The target was a bacterial RNase H type-1 domain-containing protein: MNFIIYTDGASRGNPGQSACGIVIQSPDGVIWVQDGKYLGITTNNVAEYHAVLWACQRLISDFTKHLPTSVEFRLDSLLLASQLSGKYKVKNANLQVLHQQIKELEKNLGQVTYNYTPRANNFLADKMANMVLDKQLSA

The starting binder was a nanobody, numbered sequentially like the target: QVQLQESGGGLVQAGGSLRLSCAASGNIRRNDEFGWYRQAPGKEREFVAAINYDGDSLYADSVKGRFTISRDNAKNTVYLQMNSLKPEDTAVYYCASINTDYWGQGTQVTVSS

Here is the predicted structure of the unmutated complex.
């Protein structure tokens, strides 16, 4: 089964209150997962990595009868897409841990790619992350 | 909305150096990524370099080792230090807010042999 995944991390401050958002869909545009998750205090880049990690976990847990053959991640960060593609070295120790966890989970996902997408095309993942933050910070 | 203004372009001899500046203003978020693209006459616009808030950078292979991107977060200004310039580097250089798709007007760099 082929998946397209939009991910976004959001932070109110860097570091600050943070959340991530994910959208897991088929290439024909059917949305299977549209969700957000509060992360606590962290950085923008850590939140972005958590979004990717969480999407991998959801693919493994929620789609056991529809094994992935390809997964295309779409990120609105050129630098993070390049890091996850192996084209740029991850220097930050916290990001290295998350990067390693993501690479381990990729072994269950068939062919995985990471591509940059403009922020306007990542609207729904951004919305999911910000809705979680808005709810968390107004409570 | 982000507004971008480039400066520092000009004419330089091969082997020389130039420093481009890009002043960013407007609604700038900390997760905004900035970069430089260039377009030579009759060619497609091509990626040169990118930088994020934390100073992580990415370079096109053609400029790696010769160009350095940097940013001053307090001034919302992005720089491109261009060393060992070649005639092939002749182009209009554009500053971009990459992940929000805003662009400057461009600055001409001409490298003479």
């Amino acid at each position: 089964m082929n998946f397209i995944i939009y991910t976004d991390g959001a932070s109110r401050g860097n570091p600050g209150q943070s959340a991530c958002g994910i959208v897991i869909q088929s290439p024909d545009g059917v949305i299977w997962v549209q969700d957000g998750k509060y992360l606590g205090i962290t950085t923008n880049n850590v939140a972005e990595y958590h979004a990717v990690l969480w999407a991998c976990q959801r693919l493994i847990s929620d789609f056991t009868k529809h094994l992935p053959t390809s997964v295309e991640f779409r990120l609105d960060s050129l630098l993070l897409a390049s890091q996850l593609s192996g084209k740029y070295k991850v220097k930050n120790a916290n990001l290295q841990v998350l990067h390693q966890q993501i690479k381990e989970l990729e072994k269950n996902l068939g062919q995985v790619t990471y591509n940059y997408t403009p922020r306007a095309n990542n609207f729904l993942a951004d919305k999911m992350a910000n809705m979680v933050l808005d709810k968390q910070l107004s409570a | 909305q982000v507004q971008l203004q480039e400066s520092g372009g000009g004419l330089v001899q091969a082997g020389g150096s130039l420093r481009l500046s890009c002043a960013a203003s407007g609604n700038i978020r900390r997760n905004d990524e900035f970069g430089w693209y260039r377009q030579a006459p009759g060619k497609e616009r091509e990626f040169v370099a990118a930088i994020n808030y934390d100073g992580d950078s990415l370079y096109a292979d053609s400029v790696k080792g010769r160009f350095t991107i940097s940013r001053d977060n307090a001034k919302n200004t992005v720089y491109l230090q261009m060393n060992s310039l070649k005639p092939e580097d002749t182009a209009v250089y554009y500053c971009a807010s990459i992940n929000t798709d805003y662009w400057g007007q461009g600055t001409q760099v001409t490298v003479s042999s």

All structures and shifts in binding came from a computational model of the interface, not from measurement.

Round 1 modified the binder through E33S in CDR1 and S57M in CDR2. The starting design, which served as the template until bettered, had no reliable placement on the target, so its contacts were unknown. Predicted affinity fell. The variant could not be placed reliably either, leaving the loss unexplained.

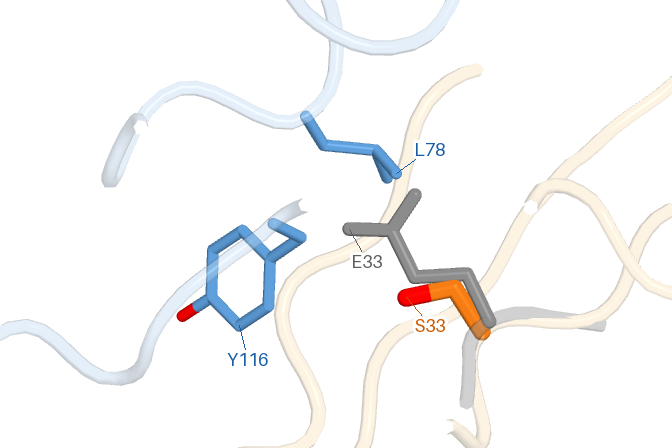
E33S near target L78 and Y116, with the old binder laid onto the new pose (old side chain gray, new orange, target residues blue). These views use one predicted model apiece and draw its polar contacts as dashes; the text counts only contacts that most of the models share.

Round 2 combined E33V with L58P in CDR2. The model estimated that the pair diminished binding, and the pose remained uncertain. Both rounds had removed the carboxylate of E33, but neither isolated its effect.

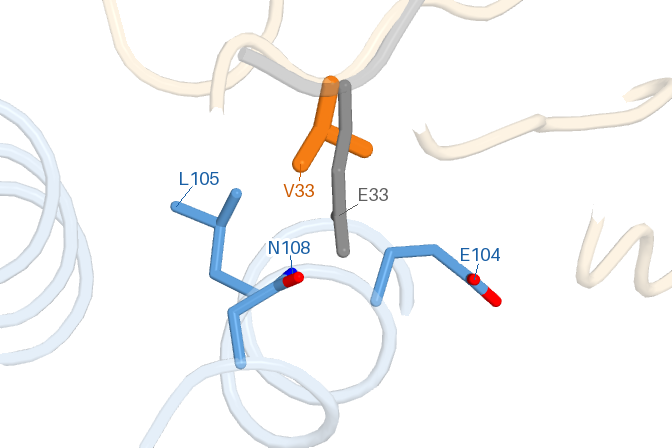
E33V with target E104, L105 and N108, the old binder overlaid on the new pose.

For the Y53R and L58P variant of round 3, computed affinity dropped relative to the template. No contacts could be assigned. Proline restricts the backbone and might have distorted CDR2, although losing the aromatic ring could also have mattered.

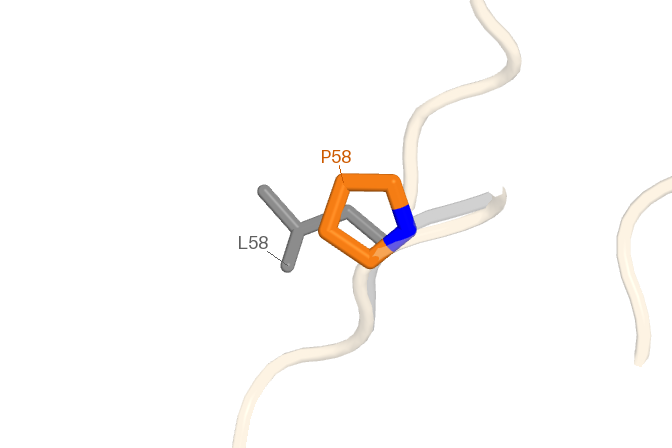
L58P, with the old binder overlaid on the new pose and no target residue near enough to draw.

Round 4 made the neighbouring CDR2 changes I51V and N52Y, which appeared to leave predicted affinity lower. One side chain shrank and the other grew, but without a dependable pose neither could be blamed.

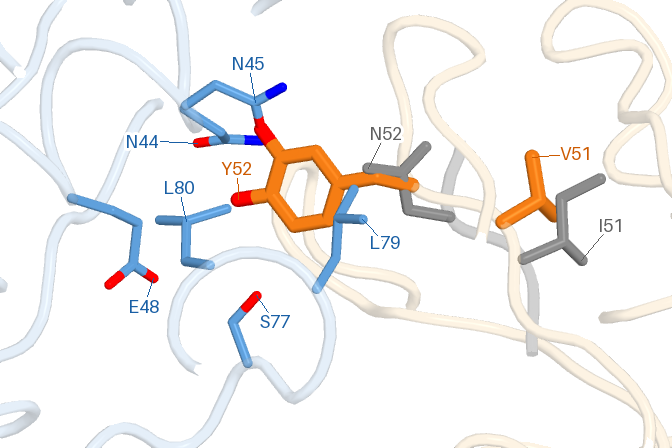
N52Y and I51V with target N44, N45, E48, S77, L79 and L80.

When Y53L and L58R were put into CDR2 in round 5, modelled affinity declined. The binding geometry was still unresolved and offered no reason.

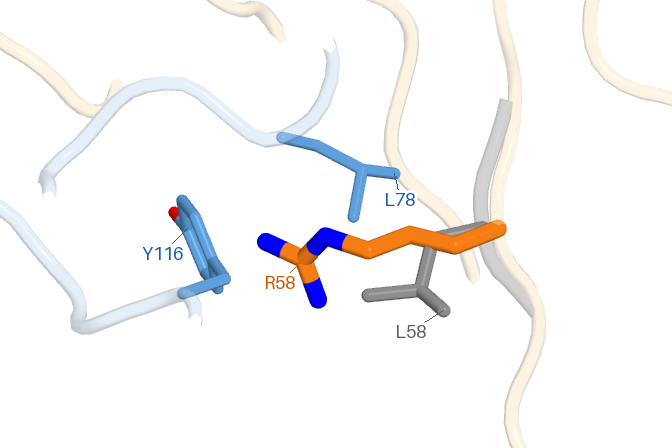
L58R near target L78 and Y116, the old binder overlaid on the new pose.

Round 6 lengthened an acid and added an aromatic ring in CDR2, through D56E and S57Y. This variant was predicted to associate about as readily as the template. It found no settled pose and was not kept.

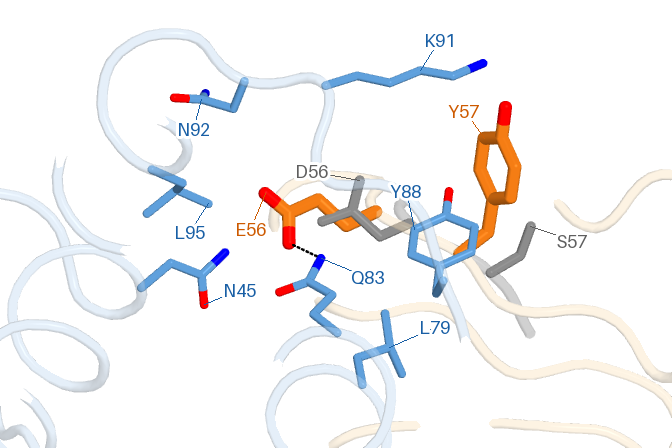
D56E and S57Y with nearby target residues, including N45, L79 and Y88.

Round 7 modified the binder through S57L alone, and predicted affinity held roughly steady. Position 57 seemed to tolerate bulk, though the placement stayed doubtful. The starting design remained the template.

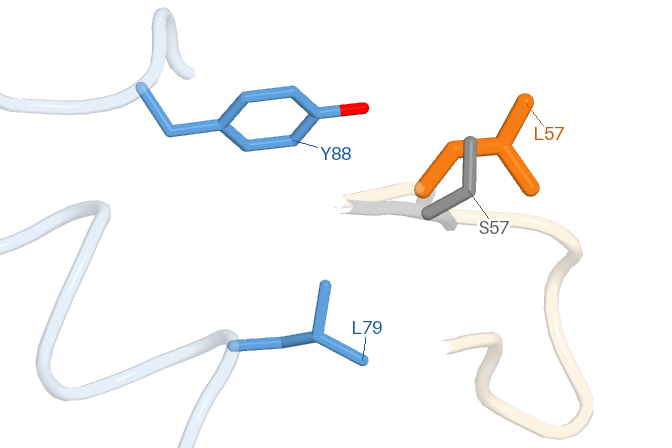
S57L with target L79 and Y88.

Round 8 paired R30N in CDR1 with N99Q in CDR3, where the old contacts were likewise unknown. The model estimated that they boosted binding greatly, and both were carried forward. The binder now adopted a defined pose. Its N30 hydrogen-bonded to target N44 and the backbone of S11, and rested against N14. Binder Q99 hydrogen-bonded to the backbone of target D76 and lay against R119, with which it shared a backbone-to-backbone hydrogen bond. A compact, neutral amide at 30 may have suited this polar patch better than arginine, and glutamine may have added useful reach at 99, but their contributions were not separated.

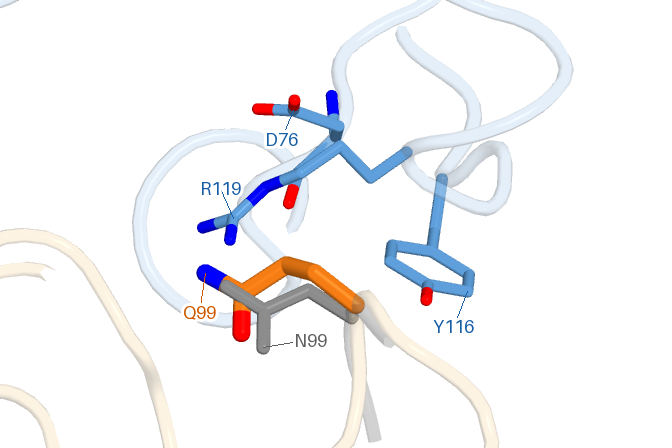
N99Q with target D76, Y116 and R119.

Round 9 introduced D54G in CDR2 and I98M in CDR3. In the template, D54 hydrogen-bonded to target N14 and N45, while I98 leaned on target Y116 and used its own backbone to hydrogen-bond to it. For this variant, predicted affinity fell far below that of the template. The defined pose was lost. Glycine could not replace the carboxylate's hydrogen bonds, and flexible methionine may have fitted less snugly than isoleucine; either could have been responsible.

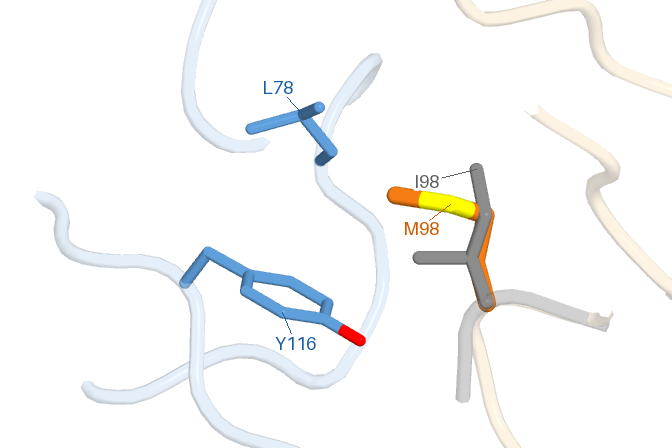
I98M with target L78 and Y116.

Round 10 altered CDR1 with R29L and N30Q. R29 had formed a salt bridge with target D126 while lying against the like-charged R119, and N30 had engaged target S11, N14 and N44. The pair appeared to leave computed affinity much lower. L29 made no lasting contact, and Q30 kept only the packing against N14. Binder D32 lost its salt bridge to R119 and Q99 its bond to D76, although binder E33 and L58 gained contacts with target L79. Any relief of charge repulsion was probably outweighed by the loss of this polar network.

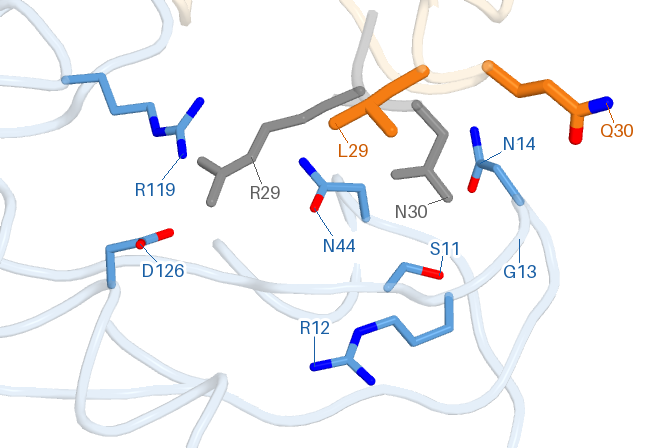
N30Q and R29L with target residues including S11, N14, N44, R119 and D126.

Round 11 tested I51F and N52S beside target L79, which I51 had grazed and N52 had packed against. When these were put into the binder, predicted affinity fell sharply. The complex could no longer be modelled reliably. Position 51 usually faces a nanobody's core, so phenylalanine may have displaced CDR2, but the serine's role was unknown.

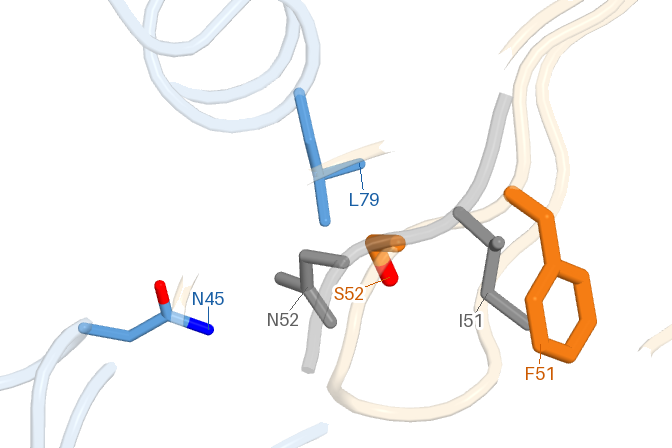
N52S and I51F with target N45 and L79.

Round 12 brought D54E and L58M. D54 had hydrogen-bonded to target N14 and N45, and L58 had rested on target L78 and S82. The variant was predicted to associate more readily than the template, and replaced it. E54 kept both hydrogen-bond partners, added target T43 and the backbones of N44 and N45, and packed against N14, T43 and N45. M58 lay across target L79, S82 and Y88. Binder N30 also gained bonds to S11 and N14, while Q99 lost its bond to D76. The extra methylene of glutamate plausibly brought the carboxylate within reach of more donors, and methionine may have followed the largely nonpolar surface better. Either change could have supplied the gain.

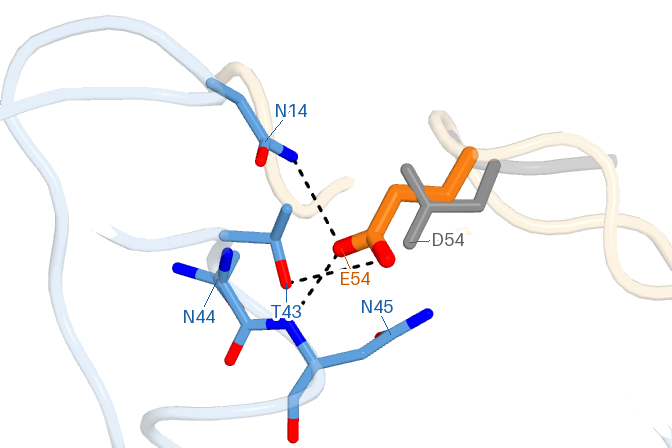
D54E with target N14, T43, N44 and N45.

Round 13 modified CDR2 through Y59Q, where the tyrosine had only brushed target Y88. Expected affinity held about steady, and the change was not adopted. Glutamine made the same glancing contact, consistent with a peripheral position that contributed little.

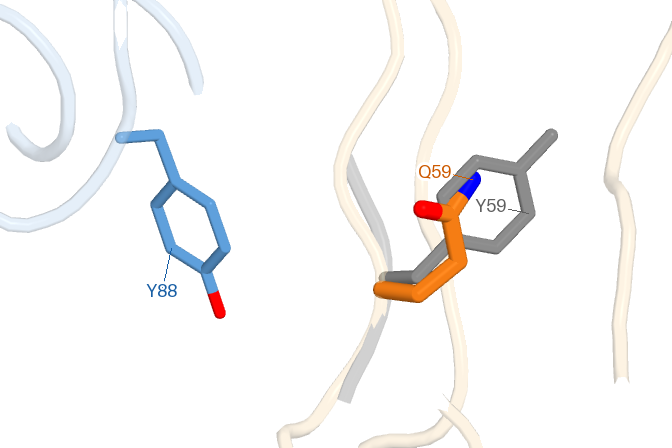
Y59Q with target Y88.

Round 14 made the single change I98L. The isoleucine had packed against target L78 and Y116, with its backbone hydrogen-bonded to Y116. The model estimated that leucine diminished binding severely. L98 retained the backbone bond and the L78 contact but no longer packed against Y116, and binder E33 lost its packing against target L79. Since the two side chains are isomers, shape was the likely cause: branching next to the backbone may have let isoleucine meet both target residues at once.

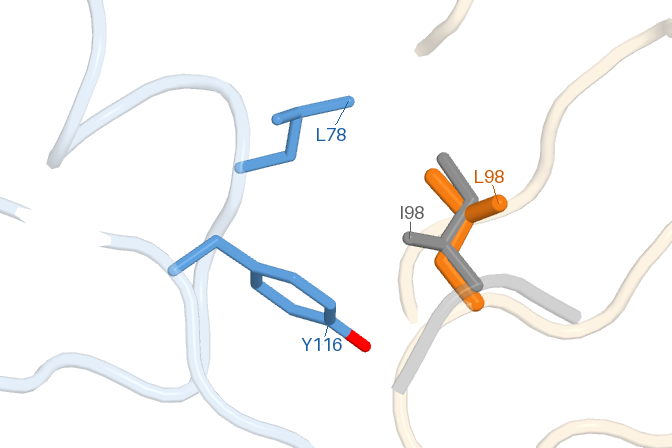
I98L with target L78 and Y116.

Round 15 added two acids, N52D and Q99D. N52 had lightly contacted target N45 and L79, and Q99 had lain against target R119, bonded backbone to backbone. For this variant, predicted affinity dropped steeply relative to the template. D99 formed a salt bridge with R119 but lost the backbone bond. D52 packed against L79 and hydrogen-bonded to N45, while binder E33 lost its packing against L79 and D56 its bond to N45. The new contacts thus seemed to come at the expense of existing ones, and extra charge near binder E33, E54 and D56 may have been unfavourable.

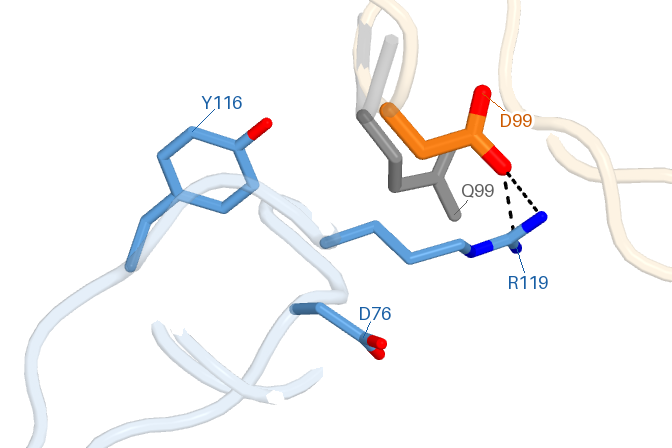
Q99D with target D76, Y116 and R119.

In round 16, N52G removed the side chain that had skimmed target N45 and L79. This appeared to leave predicted affinity higher, and the change was kept. G52 only grazed L79, and the hydrogen bonds from binder N30 to target S11 and from binder E54 to target T43 disappeared. The contacts therefore did not explain the gain; glycine may have eased crowding or backbone strain in CDR2.

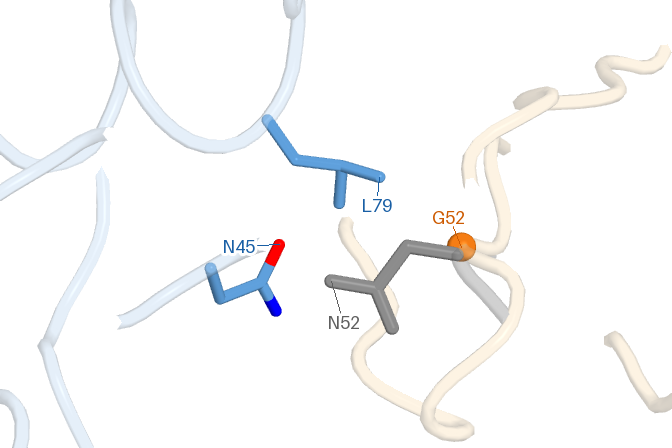
N52G with target N45 and L79.

The best design carried R30N, N52G, D54E, L58M and N99Q, had a confidently modelled interface, and was predicted to bind far better than the start: QVQLQESGGGLVQAGGSLRLSCAASGNIRNNDEFGWYRQAPGKEREFVAAIGYEGDSMYADSVKGRFTISRDNAKNTVYLQMNSLKPEDTAVYYCASIQTDYWGQGTQVTVSS

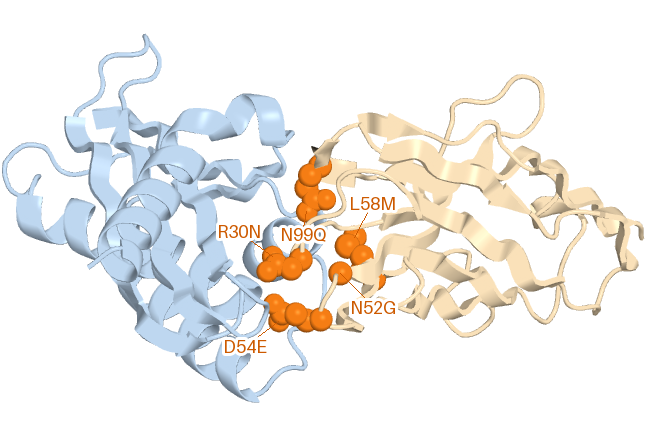
The final complex, with the target pale blue, the binder pale orange and side chains that differ from the start as orange spheres.

Taken together, the predictions favoured a binder that met target N14, N44 and N45 with polar groups of suitable length: a short amide at 30, glutamate at 54 and aspartate at 56, with binder N31 and Y53 packing alongside. Target L78, L79, Y88 and Y116 were best served by isoleucine at 98 and methionine at 58, while binder E33 packed against L79 and hydrogen-bonded to target S77 and the L78 backbone. Target R119 was held by a salt bridge from binder D32 and by hydrogen bonds from N31 and the backbone of Q99, with R29 lying against it despite their like charges. Glycine was preferred at 52, whereas 59 accepted tyrosine or glutamine.

The clearest thing to avoid was leucine at 98, where hydrophobicity alone did not suffice. The predictions also disfavoured R29L with N30Q, D54G with I98M, I51F with N52S, and added acids at 52 and 99, although each of these was judged only as a pair.